Student: The target is a purine nucleoside phosphorylase from unclassified Bdellovibrionales: MKTIQSQLLLQVPGIRHGFGTLEEPIPAGLQGAWGAKASLRQVHGAGIIELNYPGQNAESADGFFTRQVEIPTAIMTADCVPVLLARKDGKAVAAVHAGWRGTRARILRNLWDKLAAQHESPADWIAAVGPAIGSCCYNVSKELAEDFSREFKFYDHQFFLPRPLYLDLPQLNALELKSIGISQVEVLPLCTYCSQDSGGPLFNSYRRNPTEAGRQYSGLMRAQ

The starting minibinder is: MVKELLRKLMSLIDEEDVVEWARMGSAGEEELPSQARDFIENTPADELRELLAYLEENGDNGRHGPVYRALARAIRRRLARS

Predicted starting complex, target first:
């Protein structure tokens, strides 16, 4: 399967976006500007970096935002949750890599604290939660499930633990986006572990092949 | 087979932990998730001995070094109780 797109993000003028796949790891709409992408060093943390120029060294961060044109704002995954965000007028974009550690550390809250400090309103932004390991496949330890139940007790736990020890990390990140005030949030119903077509798995998955898995990129950019 | 047993055991350990332990250069046995510890407790000892030999032979380099060493320690402790 080729690059997957959010129907919500397709409505935003002047941006290109995509969620990469096993067949096309670099999203089609970002390939022409790929040389301008920041160097990535994702650490499964909550760090956020503003991208200000092409080829920027992004240091140890798992989320990025920019108002610049022609800079792919992208993250790399193999089961972790890719979140793409755009201002409705197309003048700013962000991308977040949210594994369980980054989610636990409230990486989307950290993103929003930085954007709010720059006078952004969440009502002006939309978001898409892309393909990740879903609760159909994401069996977690009892320690992790108990910790998430305590940390996120202000949500109905059935939304992020719909059955014992199966974590819905995509849905939890969607709840975080909504609690921040981003009113239009799309969750793409695709699991990186088990979604497939006639040619096999659609995505690279760490859980499926933990010793040798590939990755895919998800991202967006302002086009000029 | 030993590689399939390793694949199953590793699938119980999240990538975030493997990456963090590689960054730190070490991992503690108590940091293994309960599912991985239970898997070790419930695996027959002869299979664990084969897996231990594999982990010890392959555990010195790369991003998997710390997690393989932690698994080897947990398996040795389990085998010592058998």
């Amino acid at each position: 399967m080729k690059t997957i797109q959010s129907q919500l993000l397709l409505q935003v003028p002047g941006i290109r976006h995509g969620f990469g796949t096993l067949e096309e790891p670099i999203p089609a709409g970002l390939q022409g500007a790929w040389g301008a992408k920041a160097s990535l060093r994702q650490v499964h943390g909550a760090g956020i970096i503003e991208l200000n120029y092409p080829g920027q060294n992004a240091e140890s961060a798992d989320g990025f935002f920019t108002r610049q044109v022609e800079i792919p704002t992208a993250i790399m995954t193999a089961d972790c949750v890719p979140v793409l965000l755009a201002r409705k007028d197309g003048k700013a974009v962000a991308a977040v890599h949210a594994g369980w550690r980054g989610t636990r550390a409230r990486i989307l809250r950290n993103l929003w604290d930085k954007l709010a400090a720059q006078h952004e309103s969440p009502a002006d932004w939309i978001a898409a939660v892309g393909p990740a390991i879903g609760s159909c496949c994401y069996n977690v330890s009892k320690e992790l499930a108990e910790d998430f139940s305590r940390e996120f007790k202000f949500y109905d736990h059935q939304f992020f633990l719909p059955r014992p020890l199966y974590l819905d990390l995509p849905q939890l990140n969607a709840l975080e986006l909504k609690s921040i005030g981003i009113s239009q949030v799309e969750v793409l119903p695709l699991c990186t572990y088990c979604s497939q077509d006639s040619g096999g798995p659609l995505f690279n998955s760490y859980r499926r092949n933990p010793t040798e898995a590939g990755r895919q990129y998800s991202g967006l950019m302002r086009a000029q | 087979m030993v590689k399939e047993l390793l694949r199953k055991l590793m699938s119980l350990i999240d990538e975030e932990d493997v990456v963090e332990w590689a960054r730190m250069g070490s991992a503690g046995e108590e940091e293994l998730p309960s599912q991985a510890r239970d898997f070790i407790e419930n695996t027959p000892a002869d299979e664990l001995r084969e897996l231990l030999a594999y982990l010890e032979e392959n555990g010195d380099n790369g991003r998997h070094g710390p997690v393989y060493r932690a698994l080897a320690r947990a398996i040795r402790r389990r085998l010592a109780r058998s």

How does it sit?

Tutor: The structures and binding outcomes here all come from prediction, not measurement. Binder residues 13 to 19, a loop and the start of helix 2, lie against the target's H44, G99 to R101, Y138, Y206, R207 and R215. Helix 1 meets target R207 and P210, helix 3 meets N139 to E143, and helix 5 reaches T211.

Student: Binder E16 packs against target H44, G99, W100 and R101, and hydrogen-bonds to W100's backbone. What does E16D do?

Tutor: The design is predicted to bind much more tightly and becomes the working design. D16 keeps those contacts and also bonds to R101's backbone, while binder V19 gains target V43. The shorter side chain probably seats its carboxylate more comfortably.

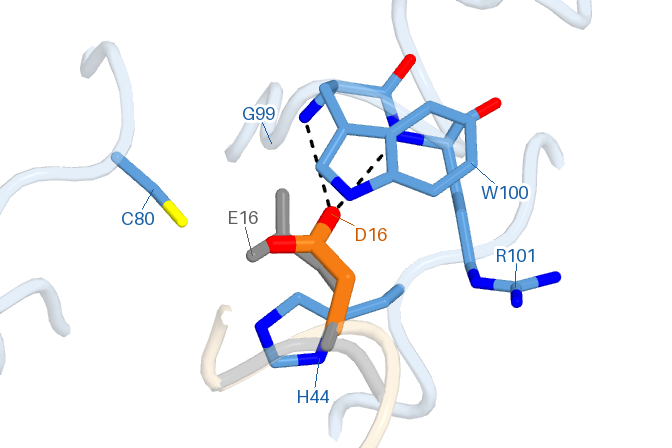
E16D beside target H44 and G99 to R101, with the old side chain gray, the new one orange and target residues blue. These views use one predicted model apiece and draw its polar contacts as dashes; only those that persist from model to model count as bonds in the text.

Student: What about L6T/S11Y/D17F? L6 rests on target T211, S11 makes a backbone hydrogen bond to R207, and D17 forms a salt bridge with R101.

Tutor: Predicted binding is much weaker, and no reliable placement emerges. Losing the salt bridge or adding bulky rings could be responsible.

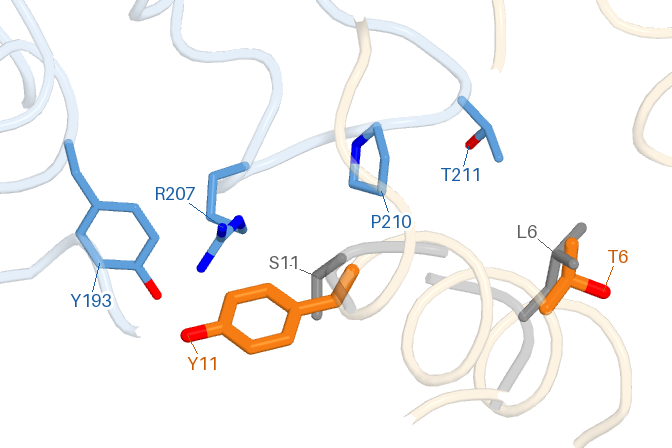
S11Y and L6T near target R207, P210 and T211.

Student: And D16E/Q35N? D16 holds the backbone of target W100 and R101, while Q35 hydrogen-bonds to N139 and S141's backbone.

Tutor: This design is predicted to bind more weakly. E16 keeps both backbone bonds, so they alone cannot explain aspartate's advantage. N35 only packs on S141, and binder E15 and V19 lose target H44 and V43, respectively.

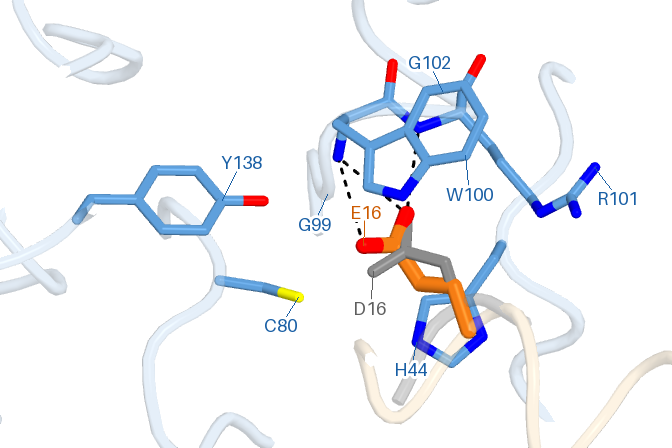
D16E among target H44, W100 and R101.

Student: Take I13V/E15Q/E31D. I13 makes a backbone bond to target Y206, E15 lies on H44 and Y206 and pairs with R215, and E31 has no stable contact.

Tutor: The prediction is much weaker binding. V13 keeps its bond and D31 stays free. Q15 hydrogen-bonds to R215 and A78's backbone but cannot form a salt bridge, which may matter. Binder D14 also loses its bond to target W100.

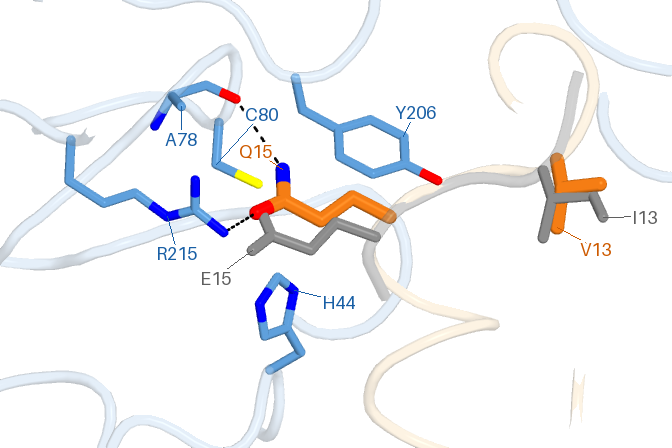
E15Q and I13V near target A78, Y206 and R215.

Student: How does I13V/D16E fare, at the residues bonding to target Y206 and the W100 and R101 backbone?

Tutor: It is predicted to bind much more weakly. Both keep their contacts, yet binder D14 loses target Y138 and E15 loses H44. The changes may shift this whole stretch slightly.

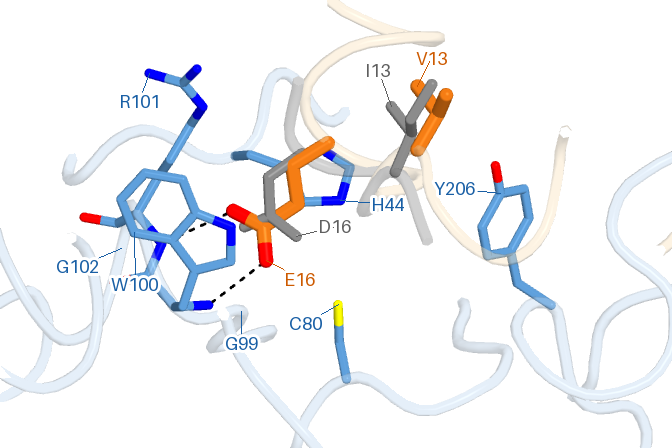
D16E and I13V beside target W100, R101 and Y206.

Student: D17A/Q35E alters the partners of target R101 and of N139 and S141. What happens?

Tutor: Binding is expected to be much weaker, with no dependable pose. Alanine cannot pair with R101, and glutamate brings negative charge near target E143's region. Either could hurt.

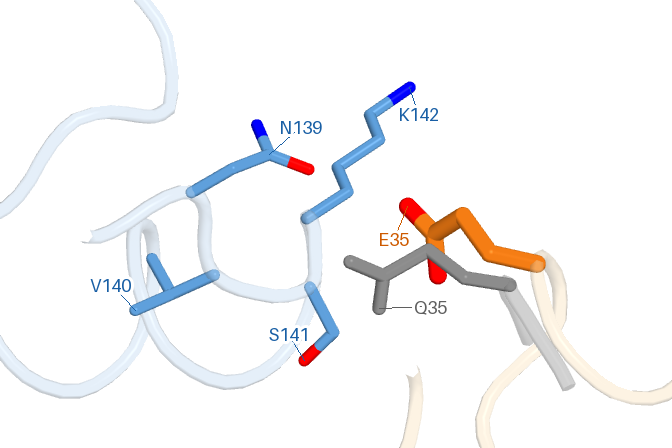
Q35E near target N139, V140 and S141.

Student: D14 packs on and hydrogen-bonds to target W100 and Y138, and forms a salt bridge with R207. What about D14I?

Tutor: That design is predicted to bind much more weakly. Isoleucine still touches both rings but loses the polar contacts, and its branched shape may suit this loop poorly.

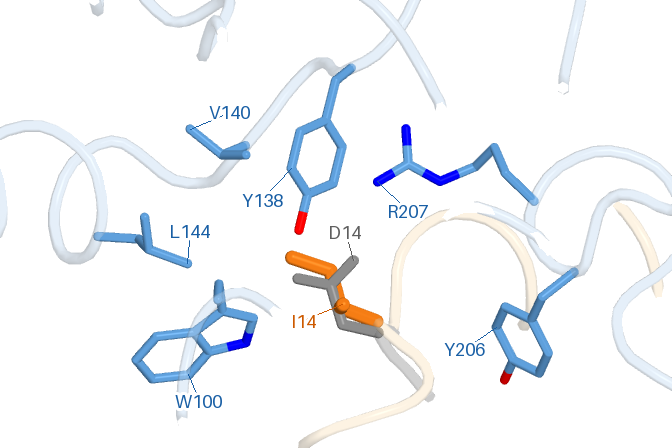
D14I against target W100, Y138 and R207.

Student: And D16E/H64Y? D16 sits against target G99 to R101, and H64 only grazes P210 and T211.

Tutor: Weaker binding is predicted. Y64 packs on T211, but binder E15 and V19 again lose target H44 and V43. That echoes D16E/Q35N and points toward the longer residue at 16.

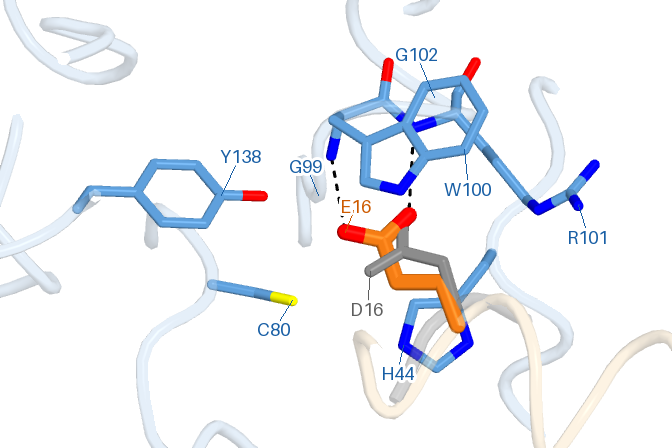
D16E beside target H44, G99, W100 and R101.

Student: What of E15L/S34L/Q35V? These residues make polar contacts with target R215, E143, and N139 and S141, respectively.

Tutor: The design is predicted to bind much more weakly, and its position is uncertain. Hydrophobic side chains cannot replace those bonds, though the individual costs are unknown.

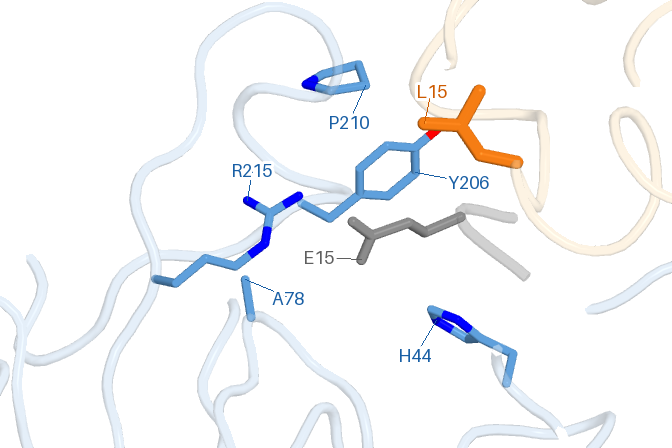
E15L, overlaid on the earlier design's pose, near target H44, Y206 and R215.

Student: Consider G62P/H64F. G62, in a loop, has no lasting target contact, and H64 just brushes P210 and T211.

Tutor: This one is predicted to bind more tightly and is the new working design. F64 packs on T211, while P62 stays off the target and binder R7 loses its packing on P210. Proline may stiffen the loop and phenylalanine may fit better, but neither is tested alone.

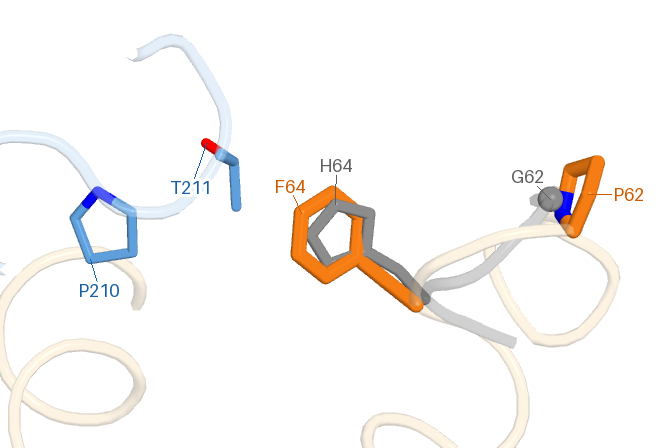
H64F and G62P near target P210 and T211.

Student: How about I13L/D14S/Q35M? I13 bonds to target Y206, D14 engages W100, Y138 and R207, and Q35 bonds to N139 and S141.

Tutor: Predicted binding weakens. L13 keeps its backbone bond, S14 retains only a bond to W100, and M35 packs on N139 and V140. The reduced contact at 14 is one plausible cause.

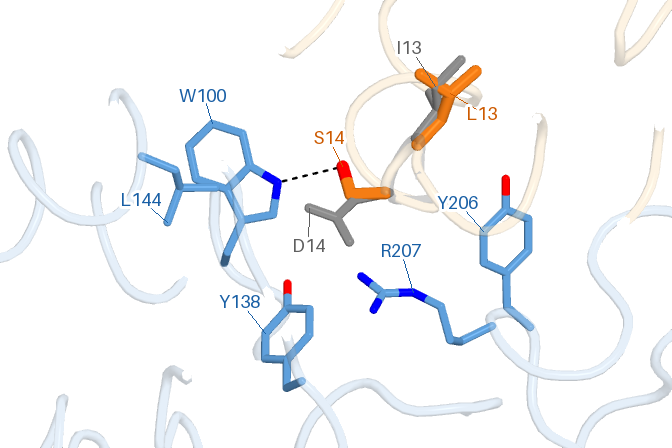
D14S and I13L near target W100, Y138, Y206 and R207.

Student: What does Q35N do alone, given Q35's bonds to target N139 and S141?

Tutor: It is predicted to bind about as tightly, so the working design stays. N35 merely packs on S141. Those bonds seem dispensable, which suggests D16E drove the loss in D16E/Q35N.

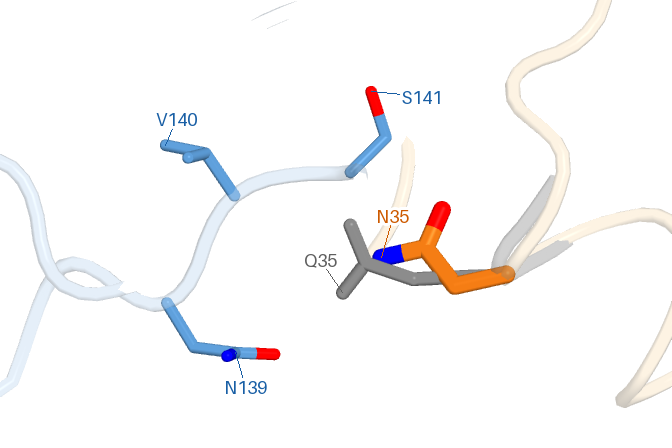
Q35N beside target N139, V140 and S141.

Student: And R7D/D16Y/E20R? R7 skims target R208 and P210, D16 holds the W100 and R101 backbone, and E20 rests on R101.

Tutor: Much weaker binding is predicted. D7 packs on P210 and bonds to T211, but Y16 loses the backbone bonds and R20 has no steady contact. Tyrosine is probably too large here, and R101 may repel arginine.

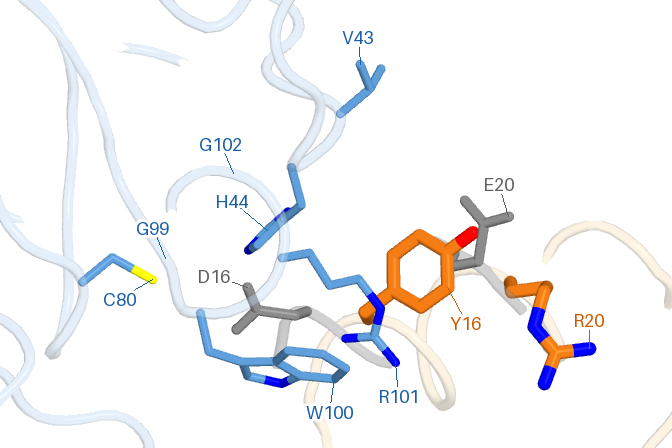
D16Y and E20R near target H44, W100 and R101.

Student: E15P/D17A/Q35I changes the partners of target R215, R101 and N139. What follows?

Tutor: The design is predicted to bind much more weakly, without a trustworthy pose. Removing the acidic partners of both arginines is a likely cause.

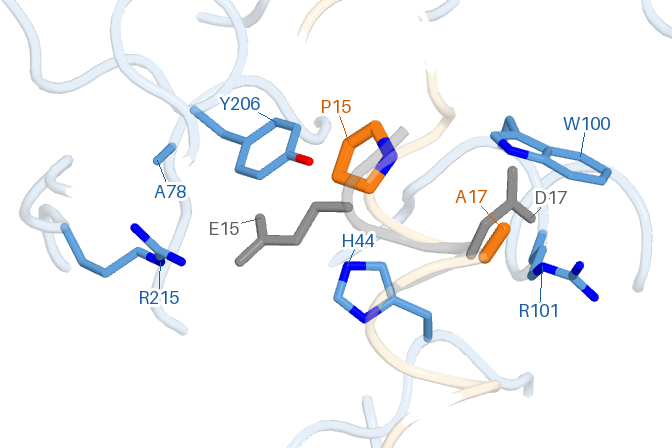
E15P and D17A, overlaid on the earlier design's pose, near target R101 and R215.

Student: What about D14P/Q35N/L52A? D14 engages target W100, Y138 and R207, Q35 bonds to N139 and S141, and L52 in helix 4 has no regular contact.

Tutor: Tighter binding is predicted, making this the working design. P14 packs on W100, N35 packs on S141, and A52 stays clear. Binder D17 gains a bond to target W100, and S34 a backbone bond to E143. So aspartate at 14 is not essential. Proline may shape the loop as isoleucine and serine cannot, though L52A could contribute too.

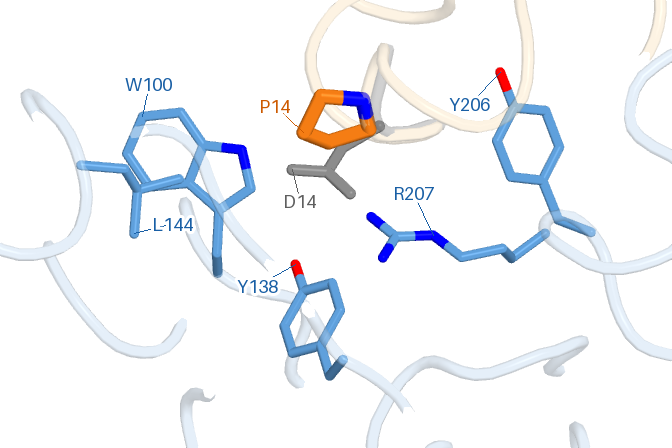
D14P beside target W100, Y138 and R207.

Student: Binder R63 sits near target R215, another positive charge. What does R63E do?

Tutor: Predicted binding is about the same, and the change is not kept. E63 finds no steady partner, so the repulsion it removes was probably minor.

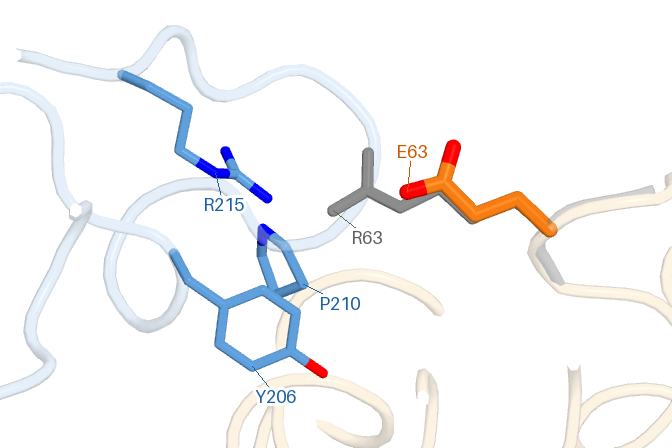
R63E near target Y206, P210 and R215.

Student: And D16E/N35Q, where D16 holds the backbone of target W100 and R101, and N35 touches S141?

Tutor: It is predicted to bind much more weakly. Q35 regains its bonds, but E16 loses the bond to R101, binder E15 loses target H44, and D17 loses W100. Since the amide swap at 35 was neutral earlier, glutamate is the likelier cause.

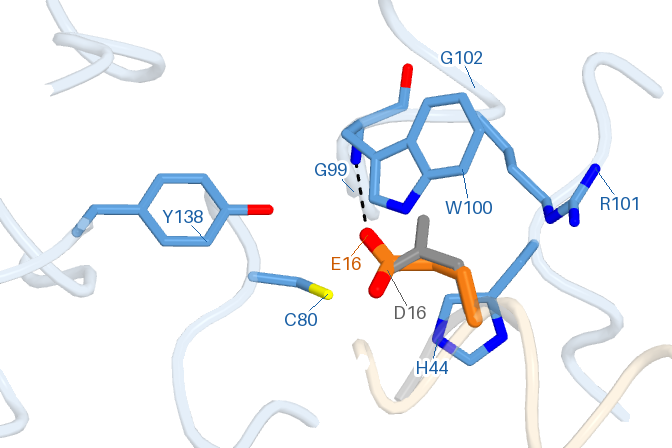
D16E next to target H44, W100 and R101.

Student: D16N puts an amide where the carboxylate meets that same target backbone. What happens?

Tutor: The prediction is much weaker binding. N16 bonds to W100 but loses the backbone bonds and the packing on G99, while binder D17 loses W100 and M10 its bond to Y206. With size nearly unchanged, the site appears to need a carboxylate, which accepts hydrogen bonds from backbone NH groups well.

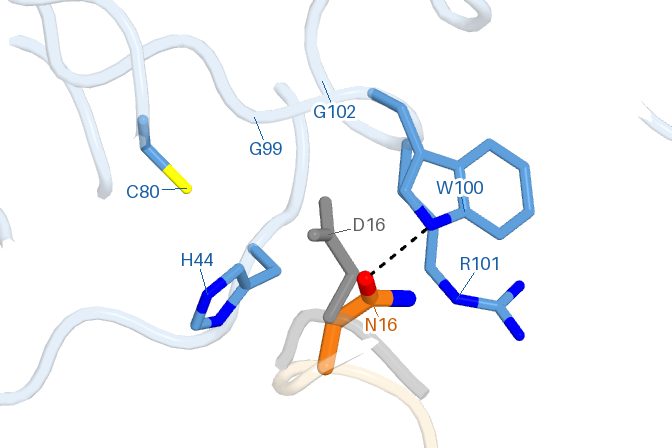
D16N among target H44, G99, W100 and R101.

Student: Which design is best overall?

Tutor: The one carrying D14P/E16D/Q35N/L52A/G62P/H64F, predicted to bind much more tightly than the start, with a confidently modelled interface: MVKELLRKLMSLIPEDDVVEWARMGSAGEEELPSNARDFIENTPADELRELAAYLEENGDNPRFGPVYRALARAIRRRLARS

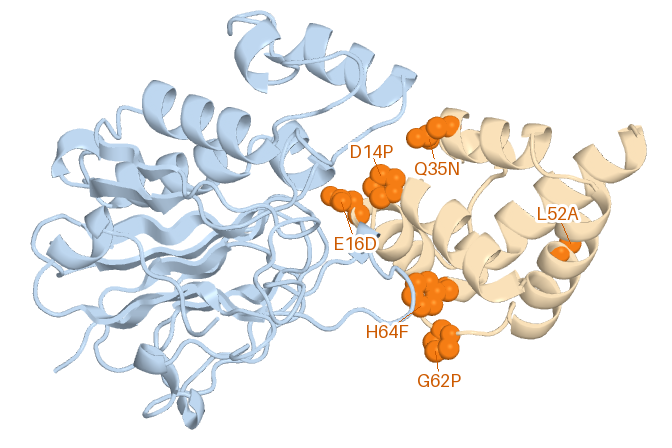
The final complex, with the target pale blue, the binder pale orange and side chains that differ from the start as orange spheres.

Student: What does this target want from a binder?

Tutor: Above all, the predictions favor aspartate at binder position 16, against the backbone of target W100 and R101. Longer, neutral or aromatic replacements fare worse. They also favor acids at 15 and 17, facing target R215 and R101, although that evidence comes from combined changes. Binder residues 10, 11 and 13 supply backbone bonds to target Y206 and R207.

Proline at 14 against target W100, and proline at 62 with phenylalanine at 64 against T211, belong to favored combinations. Position 35 accepts either amide, and 63 either charge. Avoid isoleucine at 14, be wary of valine at 13, and do not trade the acids at 15 to 17 for hydrophobic side chains.